# A minibinder against a bacterial SCP2 domain

The target is a bacterial SCP2 domain-containing protein.

Target sequence: MAGQAESVKDVFERHMPERLKNKPDVVAKIAAVYQFNISGPTGGQWSVDCTKPGGAVAAGTDAAAKCTVACTDADFLNIVNGKLNAQMAFMAGKLKIQGDMGLAMKLQQILS

Starting binder: NPEARFYVRLFLDYAEEMRRQGKFTRRVYRDAVERIKETASTDSDMSKEEVDDLVEEVKEKIQ

Backbone model:
């Protein structure tokens, strides 16, 4: 069924761009770049650039990122699917955050 | 940096609320506070002492 069994790549390359386009207020409030480093067999690196109108998601790294987020592919999917709260994941050590803590606090608005 | 202090406070408030609700054991709460302190002191303009002061403020607010 749609939305079930989605991969990390599918989240970043299909769902995230659509979500950002539909949330211009969130994009404008963030106005910065996130770097996501997802470990595990279905992981990878993606940047989420909220400095552009409507946002932009790209595979790879972006040196302009002000907040870097790292977690496993399984934990990332649990967060996106609403099974694990992002703040809870950080508190439990499943989400590693470097950089701007305000941007870290806003992660939920772009992940779910 | 007052912006950094504000967001560190929000993380600490969340951890304290989870402790109050019984969702965090004492060990989990302590570990969460330490992660906040490490992140704030390494990646924000806050010392570990400044974070310790905020932890005490959060505890006193809930008295």
């Amino acid at each position: 069924m749609a939305g079930q069994a989605e991969s990390v790549k599918d989240v970043f390359e299909r769902h995230m761009p659509e979500r950002l386009k539909n949330k211009p207020d969130v994009v404008a409030k963030i106005a910065a770049v996130y770097q996501f480093n997802i470990s595990g067999p279905t992981g990878g690196q993606w940047s989420v650039d909220c400095t552009k109108p409507g946002g932009a998601v790209a595979a790879g790294t972006d040196a302009a990122a002000k907040c870097t987020v790292a977690c496993t592919d399984a934990d990332f999917l649990n967060i996106v699917n609403g099974k694990l709260n992002a703040q809870m994941a950080f508190m439990a050590g499943k989400l590693k955050i470097q950089g701007d803590m305000g941007l870290a606090m806003k992660l939920q608005q772009i992940l779910s | 940096n007052p912006e950094a202090r504000f967001y560190v406070r929000l993380f600490l408030d969340y951890a304290e609320e989870m402790r109050r609700q019984g969702k965090f054991t004492r060990r989990v709460y302590r570990d969460a506070v330490e992660r906040i302190k490490e992140t704030a002191s390494t990646d924000s303009d806050m010392s570990k002492e400044e974070v310790d002061d905020l932890v005490e403020e959060v505890k006193e607010k809930i008295q």

Every structure and outcome described here reflects a computational prediction of the interface, not a laboratory measurement.

## The first helix and the loop

The first design combines F11V, in the binder's first helix, with D45N, in the loop after its second helix. The starting binder cannot be placed reliably on the target, so neither old residue has assignable contacts. The design scores far above the start and becomes the parent, on which further swaps are made. Val11 rests against target Met91, and Asn45 hydrogen-bonds to target Asp100. Valine may relieve crowding, and asparagine may remove repulsion between two carboxylates, but their contributions cannot be separated.

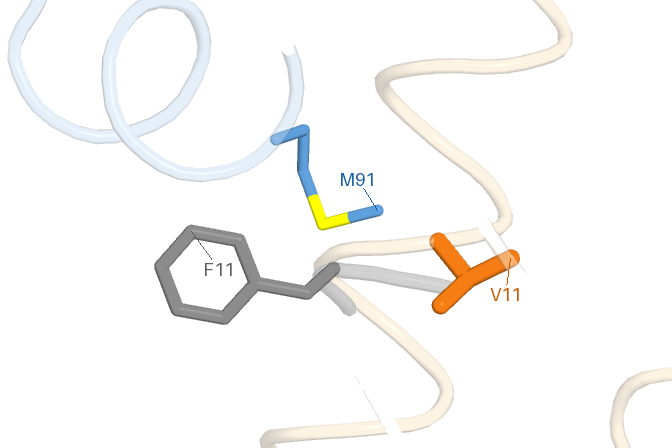
F11V beside target Met91, with the old binder laid onto the new pose and the old side chain in gray, the new in orange and the target residue in blue. The close-ups each come from a single predicted structure, whose polar contacts are dashed; only those that persist from model to model count as bonds in the text.

## The helical faces

A32Y enlarges a second-helix alanine that only grazes target Met91. Predicted affinity falls sharply, and the parent is kept. The variant has no reliable placement, perhaps because this position lacks room for an aromatic ring.

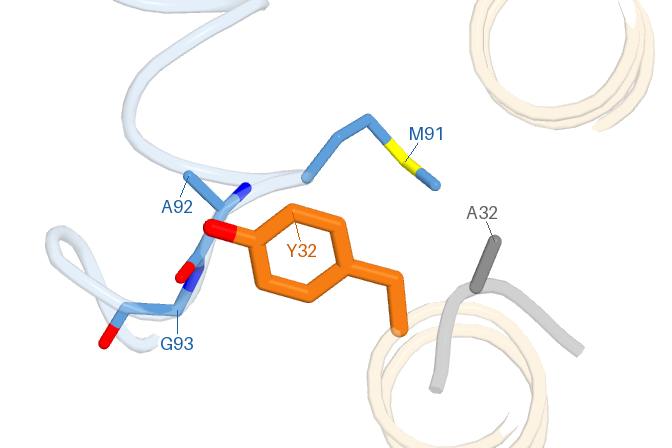
A32Y, overlaid on the parent's pose, with target Met91, Ala92 and Gly93.

The next design pairs A32I, at the same site, with F6E, which replaces a first-helix ring lying against target Met101 and Met105. It scores far below the parent and is set aside. No clear binding mode remains. A carboxylate is probably ill suited to a methionine surface, although the larger residue at position 32 could also be responsible.

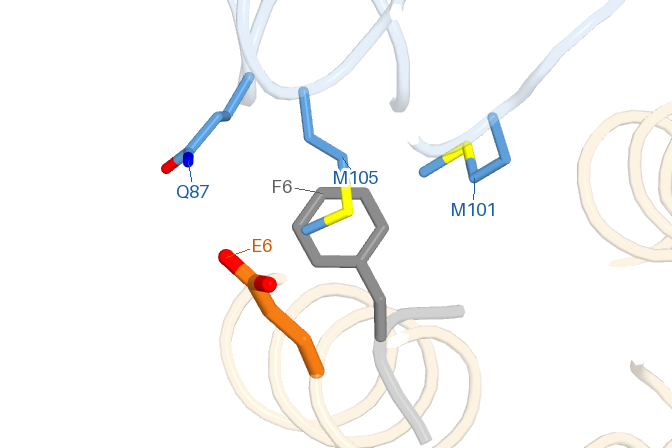
F6E with target Gln87, Met101 and Met105.

Y14H alters the first-helix tyrosine that covers target Met88 and Met91. The swap is predicted to be strongly deleterious, so Tyr14 stays. The binder's position becomes uncertain; the smaller, more polar imidazole probably offers the methionines too little nonpolar surface.

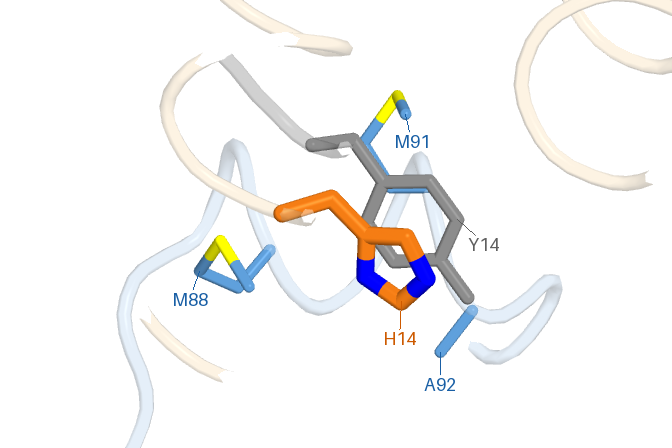
Y14H with target Met88, Met91 and Ala92.

On the second helix, Thr42 hydrogen-bonds to the backbone of target Gly99. With T42F, the modelled interaction gets much weaker, and the swap is dropped. No dependable pose emerges. Phenylalanine has no hydroxyl and may be too bulky to sit so near the target's main chain.

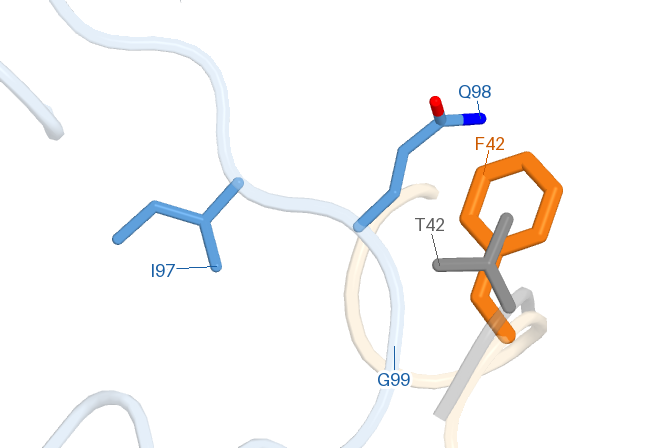
T42F with target Ile97, Gln98 and Gly99.

L10F puts a ring in place of the first-helix leucine that meets target Gln87 and Phe90. This design scores far below the parent, which stands. Its docking is unresolved. Since both side chains are hydrophobic, size and shape are the likelier cause.

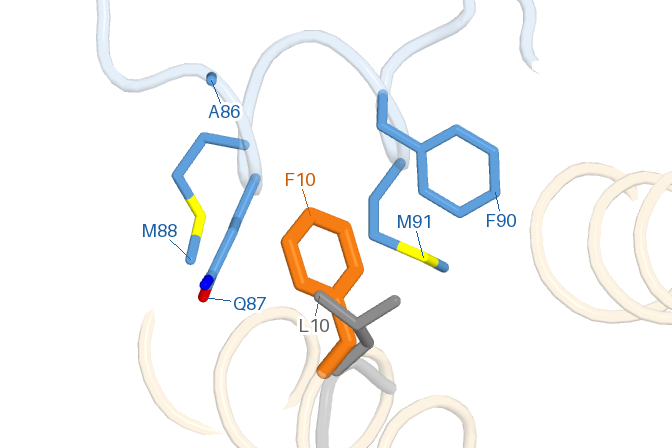
L10F, overlaid on the parent's pose, with target Ala86, Gln87, Met88, Phe90 and Met91.

## Around target Asp100

Glu3, early in the binder's first helix, lies near the like-charged target Asp100, touches target Met101 and hydrogen-bonds to the backbone of Met101 and Gly102. E3K reverses its charge. The swap is predicted to diminish binding and is not kept. Lys3 forms a salt bridge with Asp100 but loses the other contacts. Carboxylates are good partners for the exposed amides at the start of a helix, and that pairing seems to be worth more here than the charge attraction.

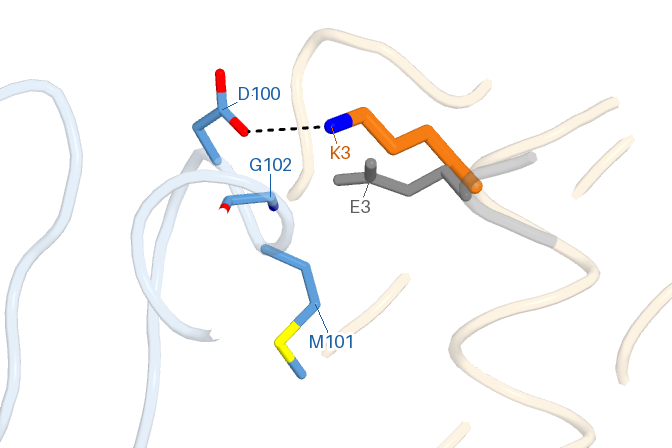
E3K with target Asp100, Met101 and Gly102.

S44P replaces a loop serine in marginal contact with target Asp100. Predicted affinity rises, and this design becomes the parent. Pro44 lies against target Gly99 and Asp100. Its ring adds contact surface and may also hold the loop in a suitable conformation.

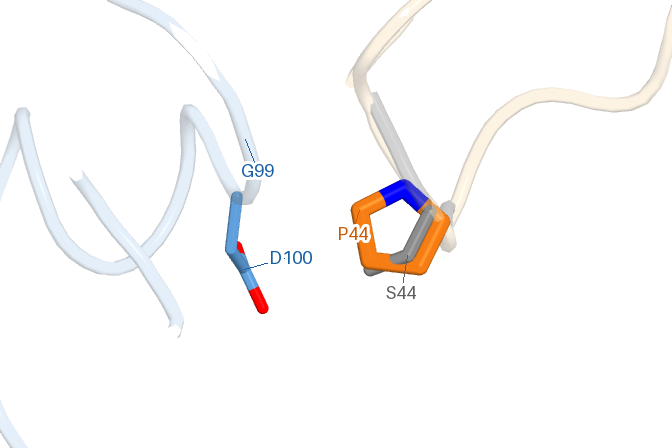
S44P with target Gly99 and Asp100.

## The second helix and its adjoining loop

Thr39, on the second helix, sits against target Phe90 and Ile97. T39V exchanges its hydroxyl for a methyl group. The design scores far below the parent and is discarded. Val39 keeps no consistent contact with the target. The contacts do not explain why such a similar shape fares so poorly on a nonpolar surface.

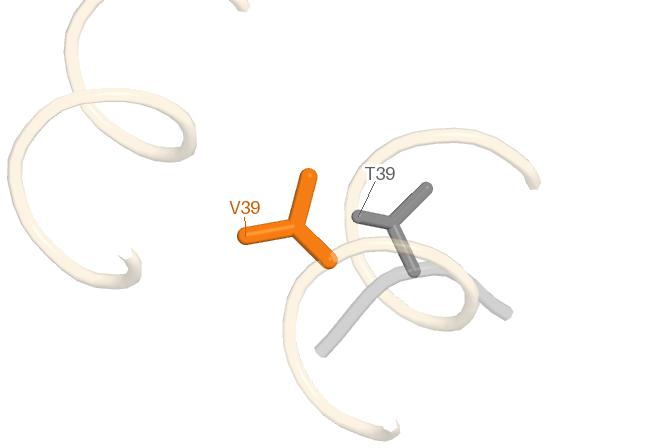
T39V, with the old binder laid onto the new pose and no target residue near enough to draw.

R35M changes a second-helix arginine that runs along target Phe90, Met91 and Gly93 and hydrogen-bonds to the Met91 backbone. Predicted affinity falls steeply, so Arg35 remains. The variant lacks a well-defined pose. Methionine can mimic arginine's aliphatic stem but not its hydrogen-bond donors, which suggests that the polar tip matters.

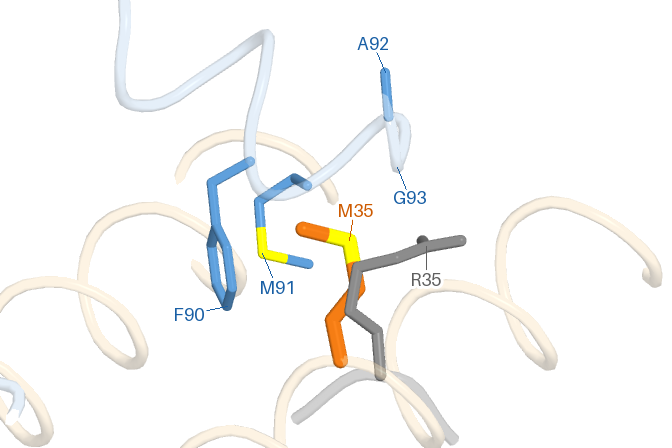
R35M, overlaid on the parent's pose, with target Phe90, Met91, Ala92 and Gly93.

In the loop, N45F replaces the amide that hydrogen-bonds to target Asp100. The modelled interaction gets far weaker, leaving the parent unchanged. The binder can no longer be placed with confidence, plausibly because a large nonpolar ring is a poor partner for a carboxylate.

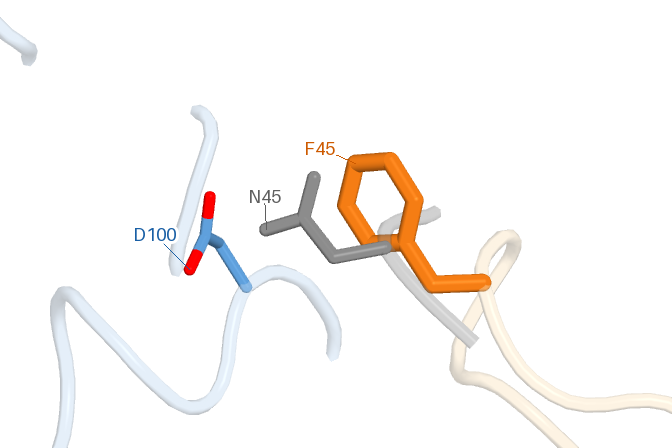
N45F with target Asp100.

## The first helix and the target's methionines

F6L substitutes a branched aliphatic side chain for the ring on target Met101 and Met105. It is predicted to boost binding and is carried forward in the new parent. Leu6 keeps both contacts, and binder Leu10 now reaches the same methionines, while Glu3 no longer packs against Met101. A smaller hydrophobic residue may let the helix settle more snugly.

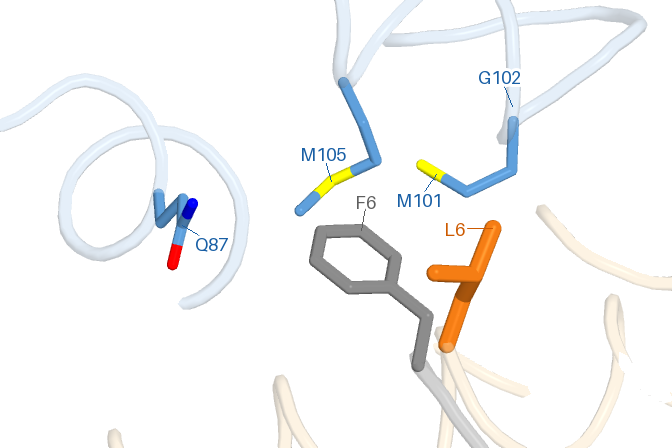
F6L with target Gln87, Met101, Gly102 and Met105.

A4R introduces a long, charged side chain at a first-helix site with no persistent target contact. The swap is predicted to be neutral and is not adopted. Arg4 finds no steady partner either, probably because it faces solvent.

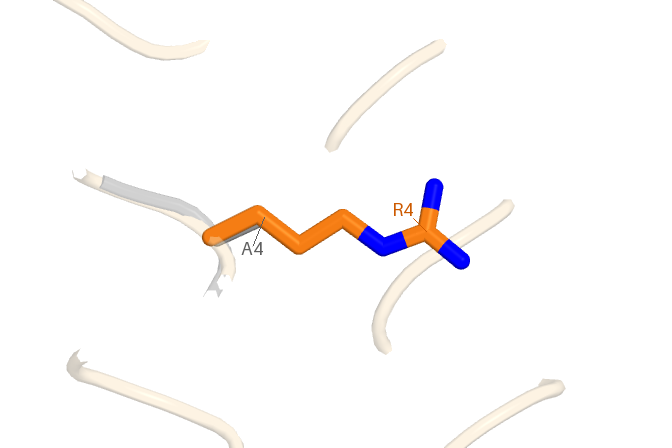
A4R, with no target residue near enough to draw.

Binder Tyr7 leans on target Met101, and Y7E trades its ring for a carboxylate. The result scores far below the parent, so the tyrosine is retained. No reliable pose survives. Lost packing is a likely cause, and extra negative charge in the region of target Asp100 may add to it.

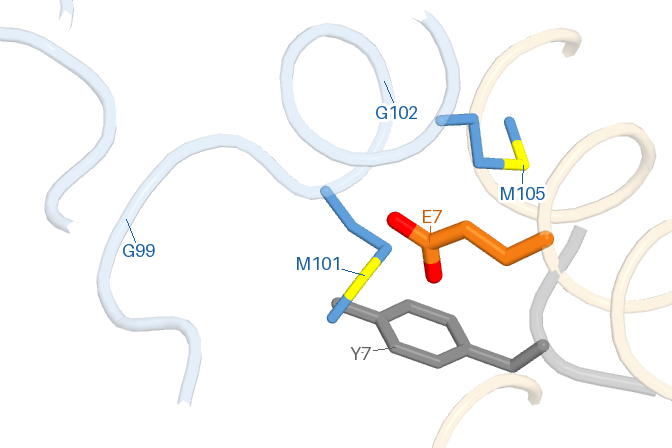
Y7E with target Gly99, Met101, Gly102 and Met105.

V11A trims the valine that rests on target Met91. The design scores about level with the parent, which is kept. Ala11 only brushes Met91, suggesting that close packing from this position contributes little.

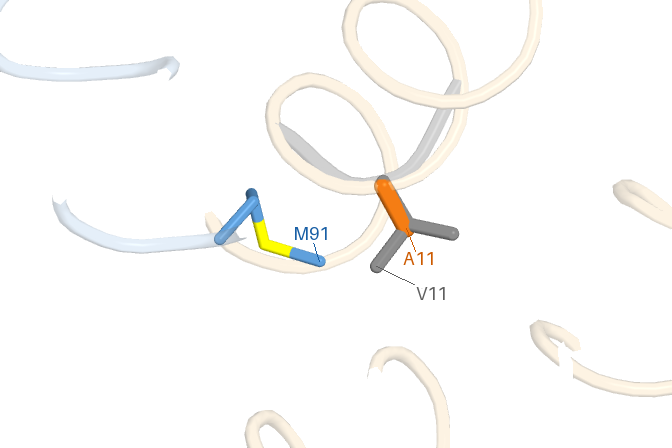
V11A with target Met91.

V11M lengthens that same side chain, while the accompanying E17M replaces a first-helix glutamate touching target Met88. Together they are predicted to be deleterious, and neither is kept. The binder shifts: Met11 meets target Phe90, and Met17 has no stable partner. Binder Glu3 leaves Asp100 and its backbone hydrogen bonds for contact with target Met105 and a salt bridge to target Lys106, while binder Ala4 reaches Met101. The longer residue at position 11 may displace the helix, but E17M could share the blame.

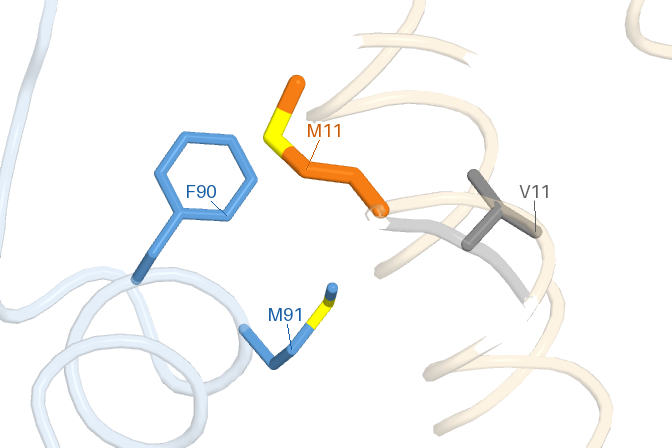
V11M with target Phe90 and Met91, the old binder laid onto the new pose.

E3Y and Y14I together replace the glutamate bonded to the backbone of target Met101 and Gly102, and the tyrosine lying across target Met88, Met91 and Ala92. Predicted affinity falls greatly, and the parent stands. Tyr3 merely skims target Asp100, and Ile14 contacts target Gln87 and Met91. Binder Met18 and Ala32 gain packing on Met88 and Met91, respectively, while binder Leu10 loses Met105 and Ile36 loses Met91. The missing hydrogen bonds, the missing ring at position 14, or both could account for the loss.

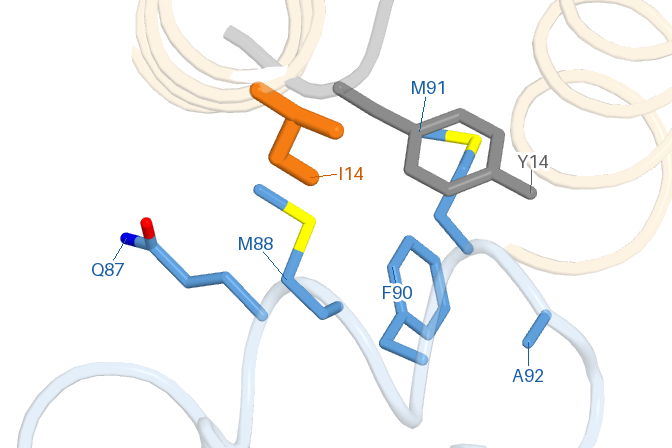
Y14I with target Gln87, Met88, Phe90, Met91 and Ala92.

## The interface as a whole

The best design carries F6L, F11V, S44P and D45N. It scores far above the start and has a confidently predicted interface.

Final binder: NPEARLYVRLVLDYAEEMRRQGKFTRRVYRDAVERIKETASTDPNMSKEEVDDLVEEVKEKIQ

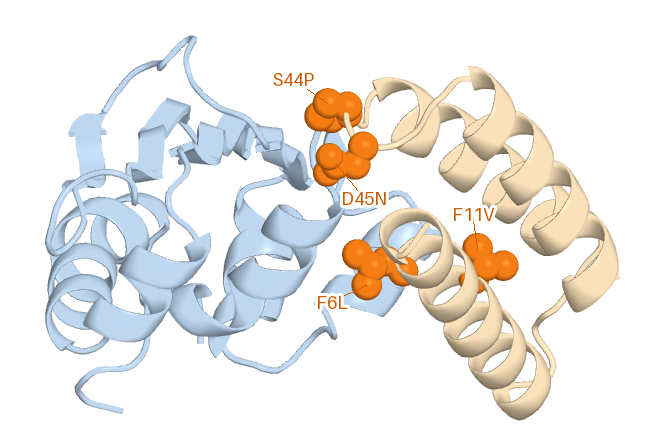
The final complex, with the target in pale blue, the binder in pale orange and side chains that differ from the start as orange spheres.

The predictions favor a binder that covers target Phe90 and the surrounding Met88, Met91, Met101 and Met105 with closely fitted hydrophobic side chains. On the first helix, that means leucine rather than phenylalanine at positions 6 and 10, tyrosine at 7 and 14, and a small residue, valine or alanine, at 11. On the second, Ile36 and Thr39 extend the packing, with threonine strongly preferred to valine at 39 and alanine the best residue tried at 32.

They also favor polar partners for the target's backbone: binder Glu3 at Met101 and Gly102, Arg35 at Phe90 and Met91, and Thr42 at Gly99. Binder Asp43 bonds to the Met101 backbone too, though no swap tests it. Beside target Gly99 and Asp100, the loop does best with proline at 44 and a neutral amide at 45.

The changes to avoid, by these predictions, are bulky rings at binder positions 32, 42 and 45, charge in place of the side chains covering target Met101, and trading backbone hydrogen bonds for a salt bridge.